Reshaping an antibody against a toprim domain-containing protein

Our target was a toprim domain-containing protein from Sphingomonadales, possibly just one domain of it. The site spread across helices, strands and loops, mixing positively charged side chains with hydrophobic ones.

The target sequence: MFSPAEGRLGLAEGIESAMSAYALTGIPTWATLGNERFGLVAIPESVSDLHLFVDHDSGGDPAAERGRDSYLREGRLIQVRRPNSRGTDWNDELQSWLRRKACR

The starting antibody Fv: VH: QVQLQQPGAELVKPGASVKLSCKASGYDSIHYQMNWVKQRPGQGLEWIGNIEYDDLQGNYNERFKSKATLTVDTSSSTAYMQLSSLTSDDSAVYYCARGDDFDEDEYYWGQGTLVTVSA VL: EIVMTQAAPSVPVTPGESVSISCRSSKSLLLSPGNHQLYWFLQRPGQSPQLLIYRASNRLSGVPDRFSGSGSGTAFTLRISRVEAEDVGVYYCLQSLSVRRTFGAGTKLELK

Here is the predicted structure of the unmutated complex.
């Protein structure tokens, strides 16, 4: 799906959040299937740009920290992405985006 | 409507540093990146780097890693680029440009700051 | 680093003619199905660049329909049908597949 040398991959907690992040960004996104699994799910060496799509809440910040620490590798960029509003998830962000797009 | 405000010009001496600003208005999102782009007179566009608002991480073109430092003041919606150890090769127009991974049709440019390095 | 090549530094054109501008990348720009991370910008004389095309083929609202983008993988084309005087300027492609972006060198569209 993505190039091993310049591969861009997203990581989200749940399947619905992963699908929402993919719909919003076009970045292929995997689900960890649990907050605690951020940092544990194996990421292919070919992934050069990793996006951590965490919820904007108290659970998301520790997950982001674990992901940054665990997935750091020479030549890899790690970026944390959060929904705009505190207390929201990526499904909320997608719904907000769809409403804005419908008004255009 | 998104607008990016940059000062028009900066006159600086060789060996000095300069800090260029780019004030954003009309934003309601934290998902964008602020890109910085160099253009020497009569030359093409050269990507310097960017910084993302939501995790404040700077990403740099290797050729500019020791020349440029990117920061953001989120409270004032202002992005900054500091250029150090200026030489005549640094004389150029420097643009800020806002990109957004979510709304890729929202890509906006400032008017550019002309930096002149003169003894 | 992904290298972007615009082989033609300039293209002379007569108003009303059609022109194509090429851009090639050193690696595929495909991010996901139907999504190539390639932008086209126009910089008119004395102005900042402005976005024309995103995702290789999506025309920005307000951009005339005589502009169209096409291509896939590593080869991309911007086509301008019925060129007008206001279309004069330098056209740049930009890849955003990598977080570290790169521009092509630009292709100047000039009136004959």
């Amino acid at each position: 799906m993505f190039s091993p040398a310049e591969g861009r991959l997203g990581l989200a907690e749940g399947i619905e959040s992963a699908m929402s992040a993919y719909a919003l960004t076009g970045i292929p996104t995997w689900a960890t299937l649990g907050n605690e699994r951020f940092g544990l799910v194996a990421i292919p060496e070919s992934v050069s740009d990793l996006h951590l799509f965490v919820d904007h809440d108290s659970g998301g910040d520790p997950a982001a920290e674990r992901g940054r620490d665990s997935y750091l590798r020479e030549g890899r960029l790690i970026q944390v992405r959060r929904p705009n509003s505190r207390g929201t998830d990526w499904n909320d962000e997608l719904q907000s985006w769809l409403r804005r797009k419908a008004c255009r | 409507q998104v607008q990016l405000q940059q000062p028009g010009a900066e006159l600086v001496k060789p060996g000095a540093s300069v800090k260029l600003s780019c004030k954003a208005s009309g934003y309601d999102s934290i998902h964008y990146q602020m890109n910085w782009v160099k253009q020497r007179p009569g030359q093409g566009l050269e990507w310097i780097g960017n910084i993302e608002y939501d995790d404040l991480q700077g990403n740099y073109n290797e050729r500019f890693k020791s020349k440029a430092t990117l920061t953001v003041d989120t409270s004032s919606s202002t992005a900054y680029m500091q250029l150090s150890s200026l030489t005549s090769d640094d004389s150029a127009v420097y643009y800020c440009a806002r990109g957004d991974d979510f709304d890729e049709d929202e890509y906006y440019w400032g008017q550019g700051t002309l930096v002149t390095v003169s003894a | 680093e992904i290298v972007m090549t615009q082989a033609a530094p300039s293209v002379p054109v007569t108003p009303g003619e059609s022109v194509s501008i090429s851009c090639r990348s050193s690696k595929s720009l495909l991010l996901s199905p139907g999504n190539h991370q390639l932008y086209w910008f126009l910089q008119r004389p004395g102005q900042s660049p402005q976005l024309l095309i995103y995702r290789a083929s999506n025309r920005l609202s307000g951009v005339p329909d005589r502009f169209s983008g096409s291509g896939s993988g590593t080869a991309f084309t911007l086509r301008i049908s019925r060129v007008e005087a206001e279309d004069v300027g330098v056209y740049y492609c930009l890849q955003s597949l990598s977080v570290r972006r790169t521009f092509g060198a630009g292709t100047k569209l000039e009136l004959k």

Numbering ran sequentially along each chain, without an antibody scheme; here, binder residues are marked heavy or light, and all others are the target's. Structures and effects on binding alike came from a computer model, and none was measured.

In the first trial, light Arg55→Ile + light Leu97→Ile ranked far worse than the start. Light Arg55 had only grazed target Thr25, while light Leu97 had hydrogen-bonded to Arg8 through its backbone. The model could not place the variant reliably, and those modest contacts did not explain why.

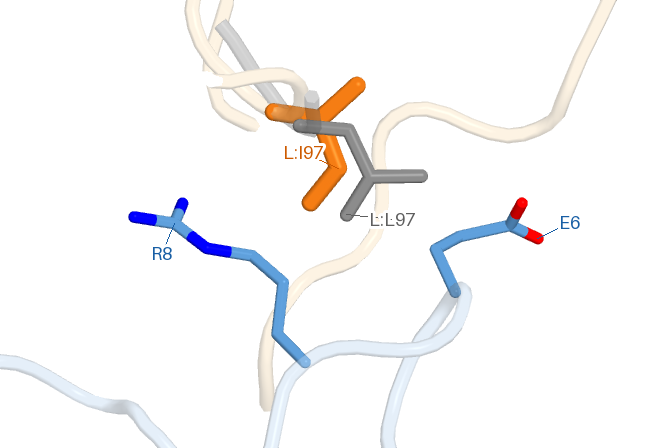
Light Leu97→Ile near target Glu6 and Arg8, with the old side chain gray, the new one orange and target residues blue. Throughout, dashed lines are the polar contacts of just the one model drawn; only those that persist from model to model count as bonds in the text.

Heavy Asn59→Gly + light Ser96→Gly was predicted to weaken binding greatly. Heavy Asn59 had brushed target Leu77 and Gln79, and the backbone of light Ser96 had bonded to Arg8. No dependable pose emerged, perhaps because the glycines loosened their loops.

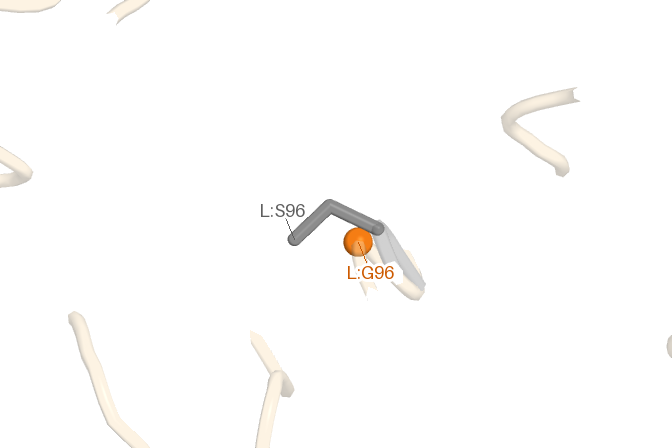
Light Ser96→Gly laid onto the earlier pose, with no target residue close enough to draw.

Light Lys27→Thr + light Leu31→Asn was much less likely to bind, by the model. Light Lys27 had formed a salt bridge with target Glu6, and light Leu31 had rested against Arg8, Gly26, Ile27 and Pro28. Losing the charge, the hydrophobic surface or both may explain why the pose became uncertain.

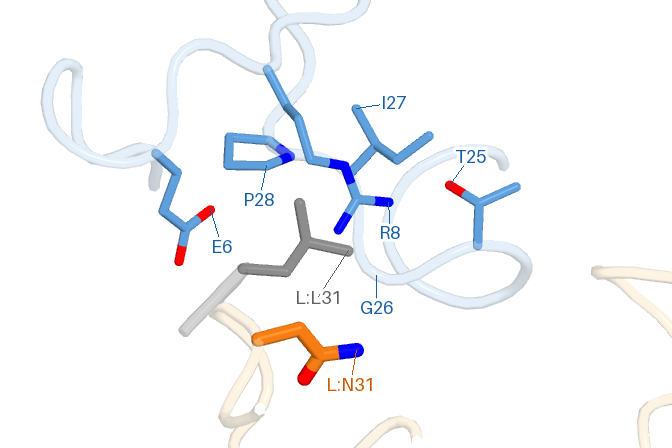
Light Leu31→Asn beside target Arg8, Gly26, Ile27 and Pro28.

Heavy Glu52→Tyr + heavy Asp101→Phe was predicted to strengthen binding and became the best design so far. Both acids had formed salt bridges with target Arg81. Now both rings lay against it, and heavy Phe101 also reached Thr25, Ile27 and His51. Heavy Asp55 switched its salt bridge from Arg68 to Arg81. Arginine offers a flat face as well as a charge, so the rings plausibly added packing while the charge kept a partner.

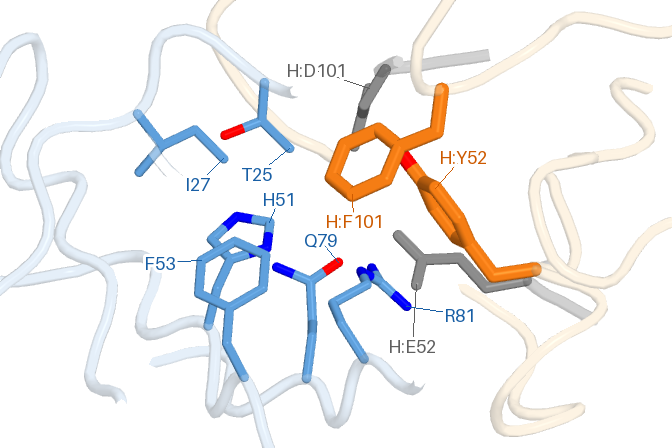
Heavy Glu52→Tyr + heavy Asp101→Phe among target Thr25, Ile27, His51, Gln79 and Arg81.

Against that design, light Leu31→Phe + light Ser96→His ranked far worse. Light Leu31 had covered the target's Gly26 to Pro28 loop, whereas light Ser96 by now hardly met Arg8. The larger side chains may have crowded the interface, though there was no trustworthy pose to confirm it.

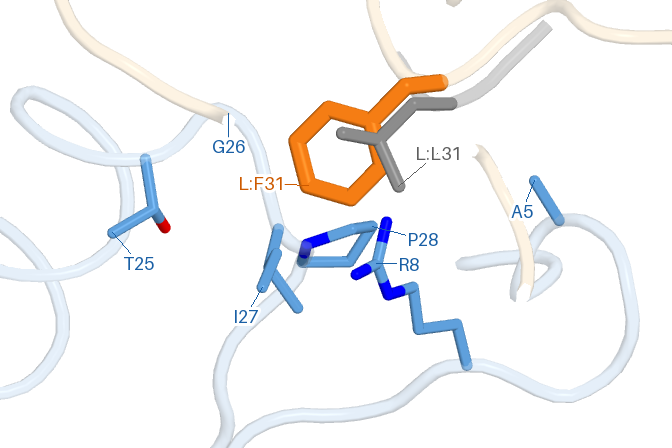
Light Leu31→Phe laid onto the earlier pose, near target Arg8, Gly26, Ile27 and Pro28.

Heavy Phe101→Tyr + light Ser32→Gly was predicted to be severely damaging. One swap added a hydroxyl to the ring nestled against target Thr25, Ile27, His51 and Arg81. The other removed a serine that had touched Tyr22 and hydrogen-bonded to the Gly26 backbone. Either could have been why the model found no convincing arrangement.

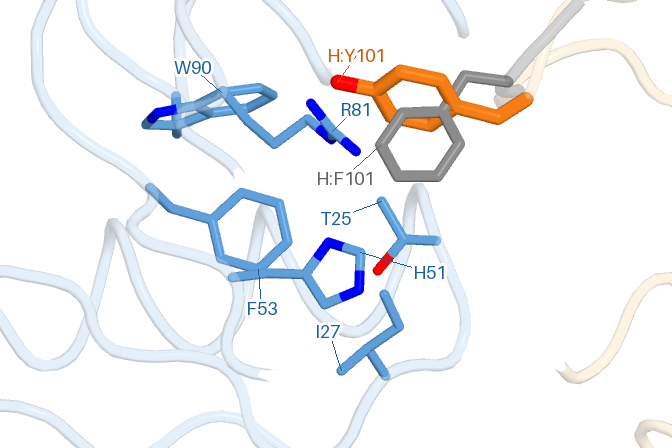
Heavy Phe101→Tyr with target Thr25, Ile27, His51 and Arg81.

With heavy Phe101→Lys + heavy Phe102→Met, predicted binding weakened sharply. The methionine retained much of the old ring's packing, against target Leu24, Thr25 and Trp90. The lysine, however, gave up Thr25, Ile27 and His51 and set a positive charge beside Arg81, which lost its contacts with heavy Tyr52 and heavy Asp55. Repulsion and lost packing probably both contributed.

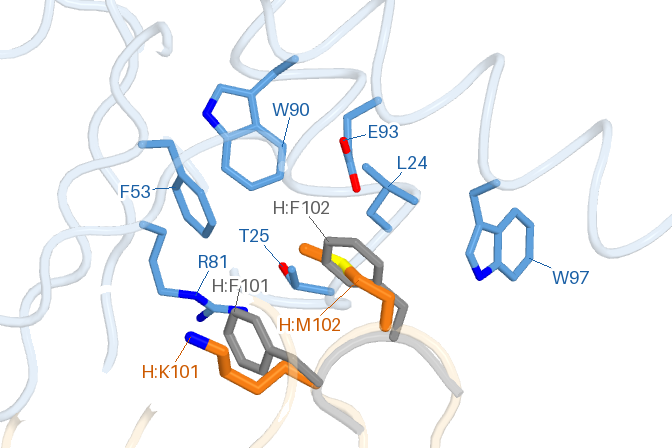
Heavy Phe101→Lys + heavy Phe102→Met near target Leu24, Thr25, Arg81, Trp90 and Trp97.

Heavy Asp103→His + light Lys27→Arg ranked worse. The histidine preserved the aspartate's hydrogen bond and packing with target Trp97, but not its salt bridge to Lys101. The arginine, although still positive, scarcely reached Glu6, the lysine's partner. Losing those charge pairs was a likely cost.

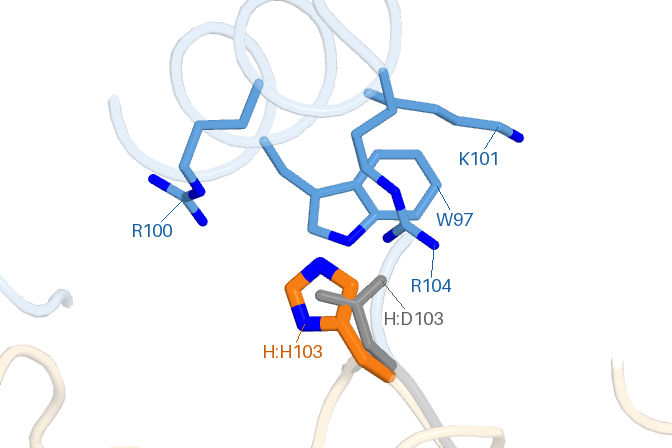
Heavy Asp103→His beside target Trp97, Arg100, Lys101 and Arg104.

Light Leu30→Gly + light Val99→Ala was predicted to be tolerated, ranking about level, and was not kept. Light position 30 only skimmed target Ala5 either way. The alanine gave up most of the valine's contact with Asp49, Leu77 and Gln79, suggesting that this packing mattered little.

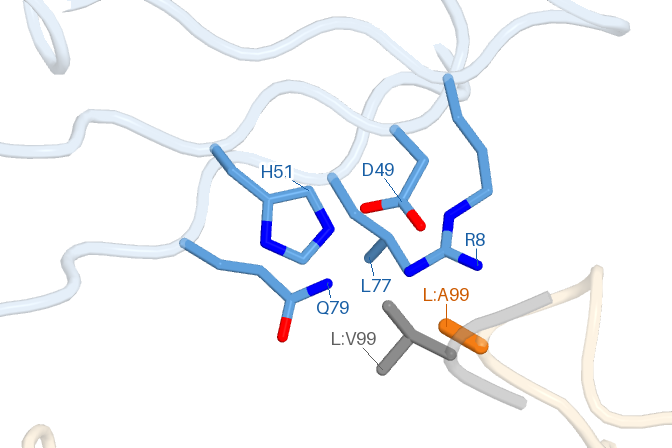
Light Val99→Ala facing target Asp49, Leu77 and Gln79.

By the model, heavy Ile30→Val + light Leu31→Glu made binding far less likely. Heavy Ile30 had met target Asn84 through packing and a backbone hydrogen bond, and light Leu31 had lain over Gly26, Ile27 and Pro28. The variant had no reliable placement; burying a charge against that largely nonpolar loop may have been costly.

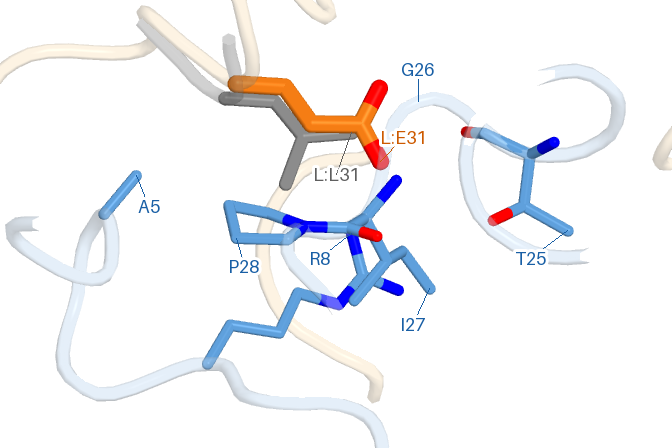
Light Leu31→Glu laid onto the earlier pose, near target Arg8, Gly26, Ile27 and Pro28.

Heavy Phe102→Tyr + light Val99→Pro was predicted to be advantageous, and both swaps were carried forward. The tyrosine kept the ring's contacts with target Leu24, Thr25, Trp90, Glu93 and Trp97 and gained a hydrogen bond to Glu93, while heavy His31 lost its own bond to that residue. The proline held Asp49 and Leu77 but released Gln79. The hydroxyl, a stiffer light-chain loop or both may have helped.

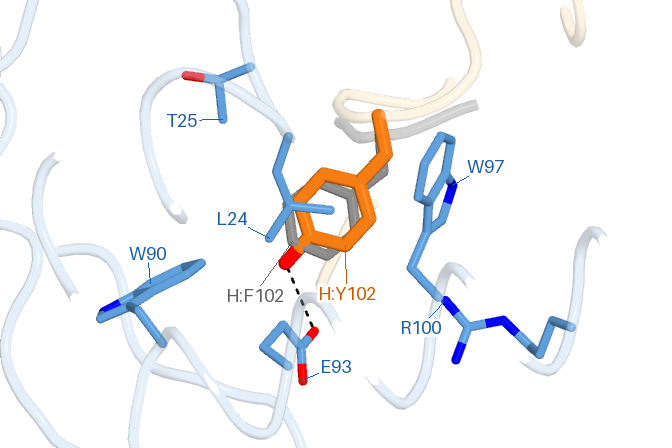
Heavy Phe102→Tyr among target Leu24, Thr25, Trp90, Glu93 and Trp97.

Heavy Tyr102→Leu + light Leu30→Ile ranked about the same as the best design so far and was not adopted. The new leucine still met target Trp90 and Glu93 and bonded to Trp97 through its backbone, but lost Leu24, Thr25 and the Glu93 hydrogen bond. Light Ile30 stayed peripheral. New contacts from heavy Ile30 and heavy His31 around Arg82 may have compensated.

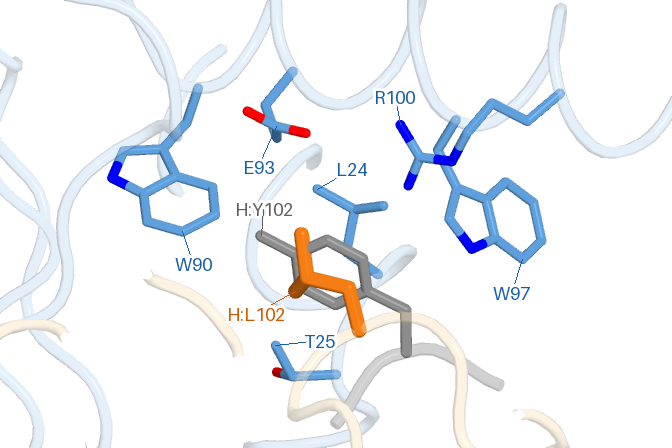
Heavy Tyr102→Leu with target Leu24, Thr25, Trp90, Glu93 and Trp97.

Heavy Phe101→Tyr + light Leu30→Asp was predicted to weaken binding. The tyrosine gained a hydrogen bond to target His51 but lost the packing against Ile27, while light position 30 still just brushed Ala5. A hydroxyl may fit this partly hydrophobic spot poorly, though the aspartate could also have contributed.

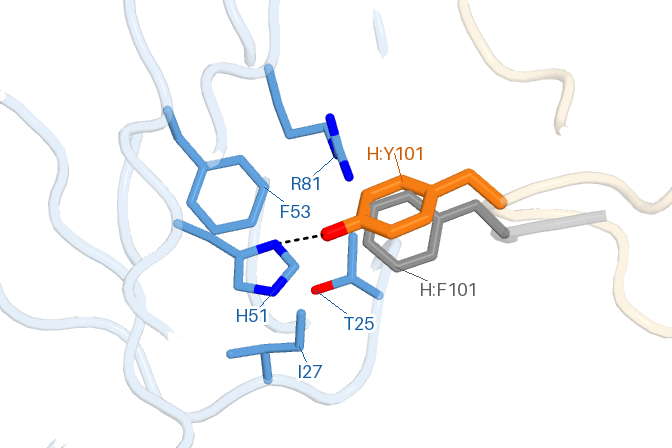
Heavy Phe101→Tyr near target Thr25, Ile27, His51, Phe53 and Arg81.

Light Ser28→Ala + light Asn35→Ile ranked worse. Before and after, these positions made only glancing contact with target Glu6 and Gly26, respectively. Elsewhere, light Lys27 lost its packing against Glu6, but heavy Phe101 gained Phe53, so the contacts offered no clear explanation.

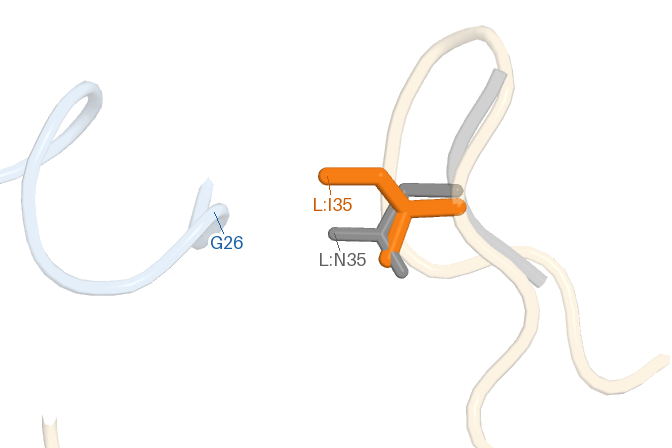
Light Asn35→Ile beside target Gly26.

Light Asn35→Phe + light Leu97→Arg was more likely to bind, by the model, and became the best design so far. Where the asparagine had hardly reached target Gly26, the ring spread across Leu24, Thr25 and Gly26. The arginine kept the backbone bond to Arg8 but brought like charges together, and light positions 27 and 97 lost their contacts with Glu6. The added packing may have outweighed these costs, although neither swap was tested alone.

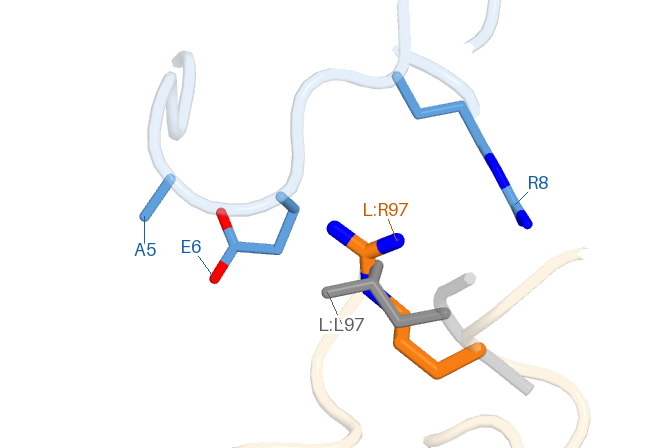
Light Leu97→Arg near target Ala5, Glu6 and Arg8.

For heavy His31→Asn + heavy Asp54→Asn, the model predicted much weaker binding. Heavy Asn31 kept the hydrogen bonds to target Arg82 and Glu93 but lost the histidine's packing against Pro83, Asn84 and Glu93. Heavy Asn54 exchanged its hold on Arg82, including a salt bridge, for hydrogen bonds to Val80 and Arg81, and heavy Asp55 let go of both those residues. Hydrogen bonds apparently could not replace the packing and charge pairing.

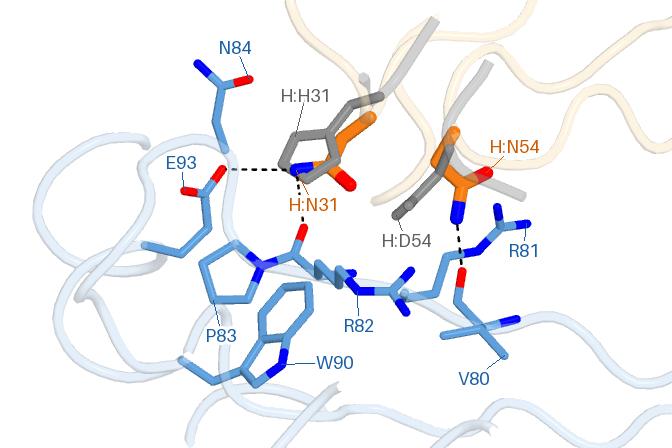
Heavy His31→Asn + heavy Asp54→Asn alongside target Val80 to Asn84, Trp90 and Glu93.

Heavy Ile30→Thr + heavy Asp100→Ser was predicted to be damaging. The threonine hydrogen-bonded to the target backbone at Arg82 and Asn84 but lacked the isoleucine's packing against Arg82. Nearby, heavy His31 lost some packing, and the salt bridge of heavy Asp54 moved from Arg82 to Arg81. Heavy position 100 had no lasting target contact in either form, so any effect there was presumably indirect.

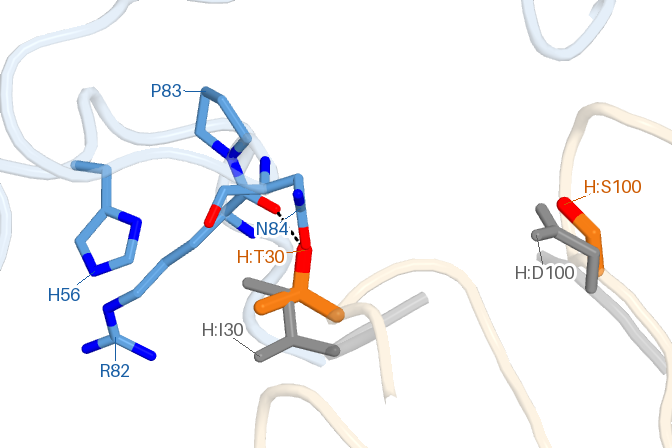
Heavy Ile30→Thr + heavy Asp100→Ser with target His56, Arg82, Pro83 and Asn84.

The best design overall carried heavy Glu52→Tyr + heavy Asp101→Phe + heavy Phe102→Tyr + light Asn35→Phe + light Leu97→Arg + light Val99→Pro. It ranked far better than the start, with a confidently predicted interface.

Its sequence: VH: QVQLQQPGAELVKPGASVKLSCKASGYDSIHYQMNWVKQRPGQGLEWIGNIYYDDLQGNYNERFKSKATLTVDTSSSTAYMQLSSLTSDDSAVYYCARGDFYDEDEYYWGQGTLVTVSA VL: EIVMTQAAPSVPVTPGESVSISCRSSKSLLLSPGFHQLYWFLQRPGQSPQLLIYRASNRLSGVPDRFSGSGSGTAFTLRISRVEAEDVGVYYCLQSRSPRRTFGAGTKLELK

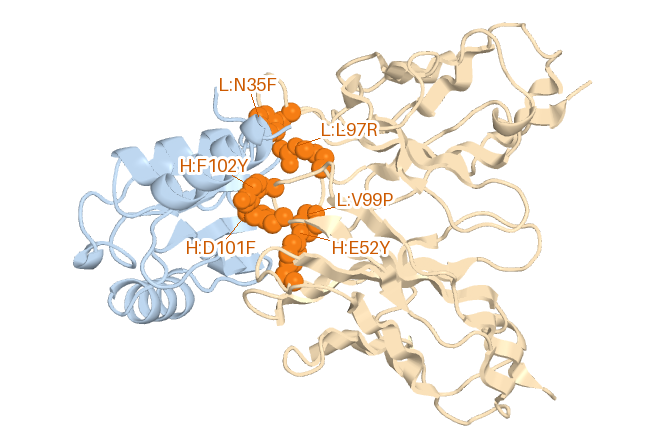
The whole final complex, with the target pale blue, the binder pale orange and side chains that differ from the start as orange spheres.

So what did this target want? With swaps always paired, each lesson remained an inference. The predictions favored an aromatic center: heavy Tyr52 and heavy Phe101 against target Arg81, heavy Tyr102 against Trp90 and Trp97, and light Phe35 over Leu24 to Gly26. Around it, they favored acids at heavy 54, 55 and 103 facing the target's positive side chains, packing from heavy Ile30 and heavy His31, and light Leu31 and light Ser32 on the Gly26 loop. Heavy 102 and light 99 appeared to allow some variety.

The predictions argued against lysine or tyrosine at heavy 101, polar or bulkier replacements for light Leu31, glycine or histidine at light 96, and neutralizing the surrounding acids. Above all, they favored close packing in the middle of the site, with charge pairs preserved around it.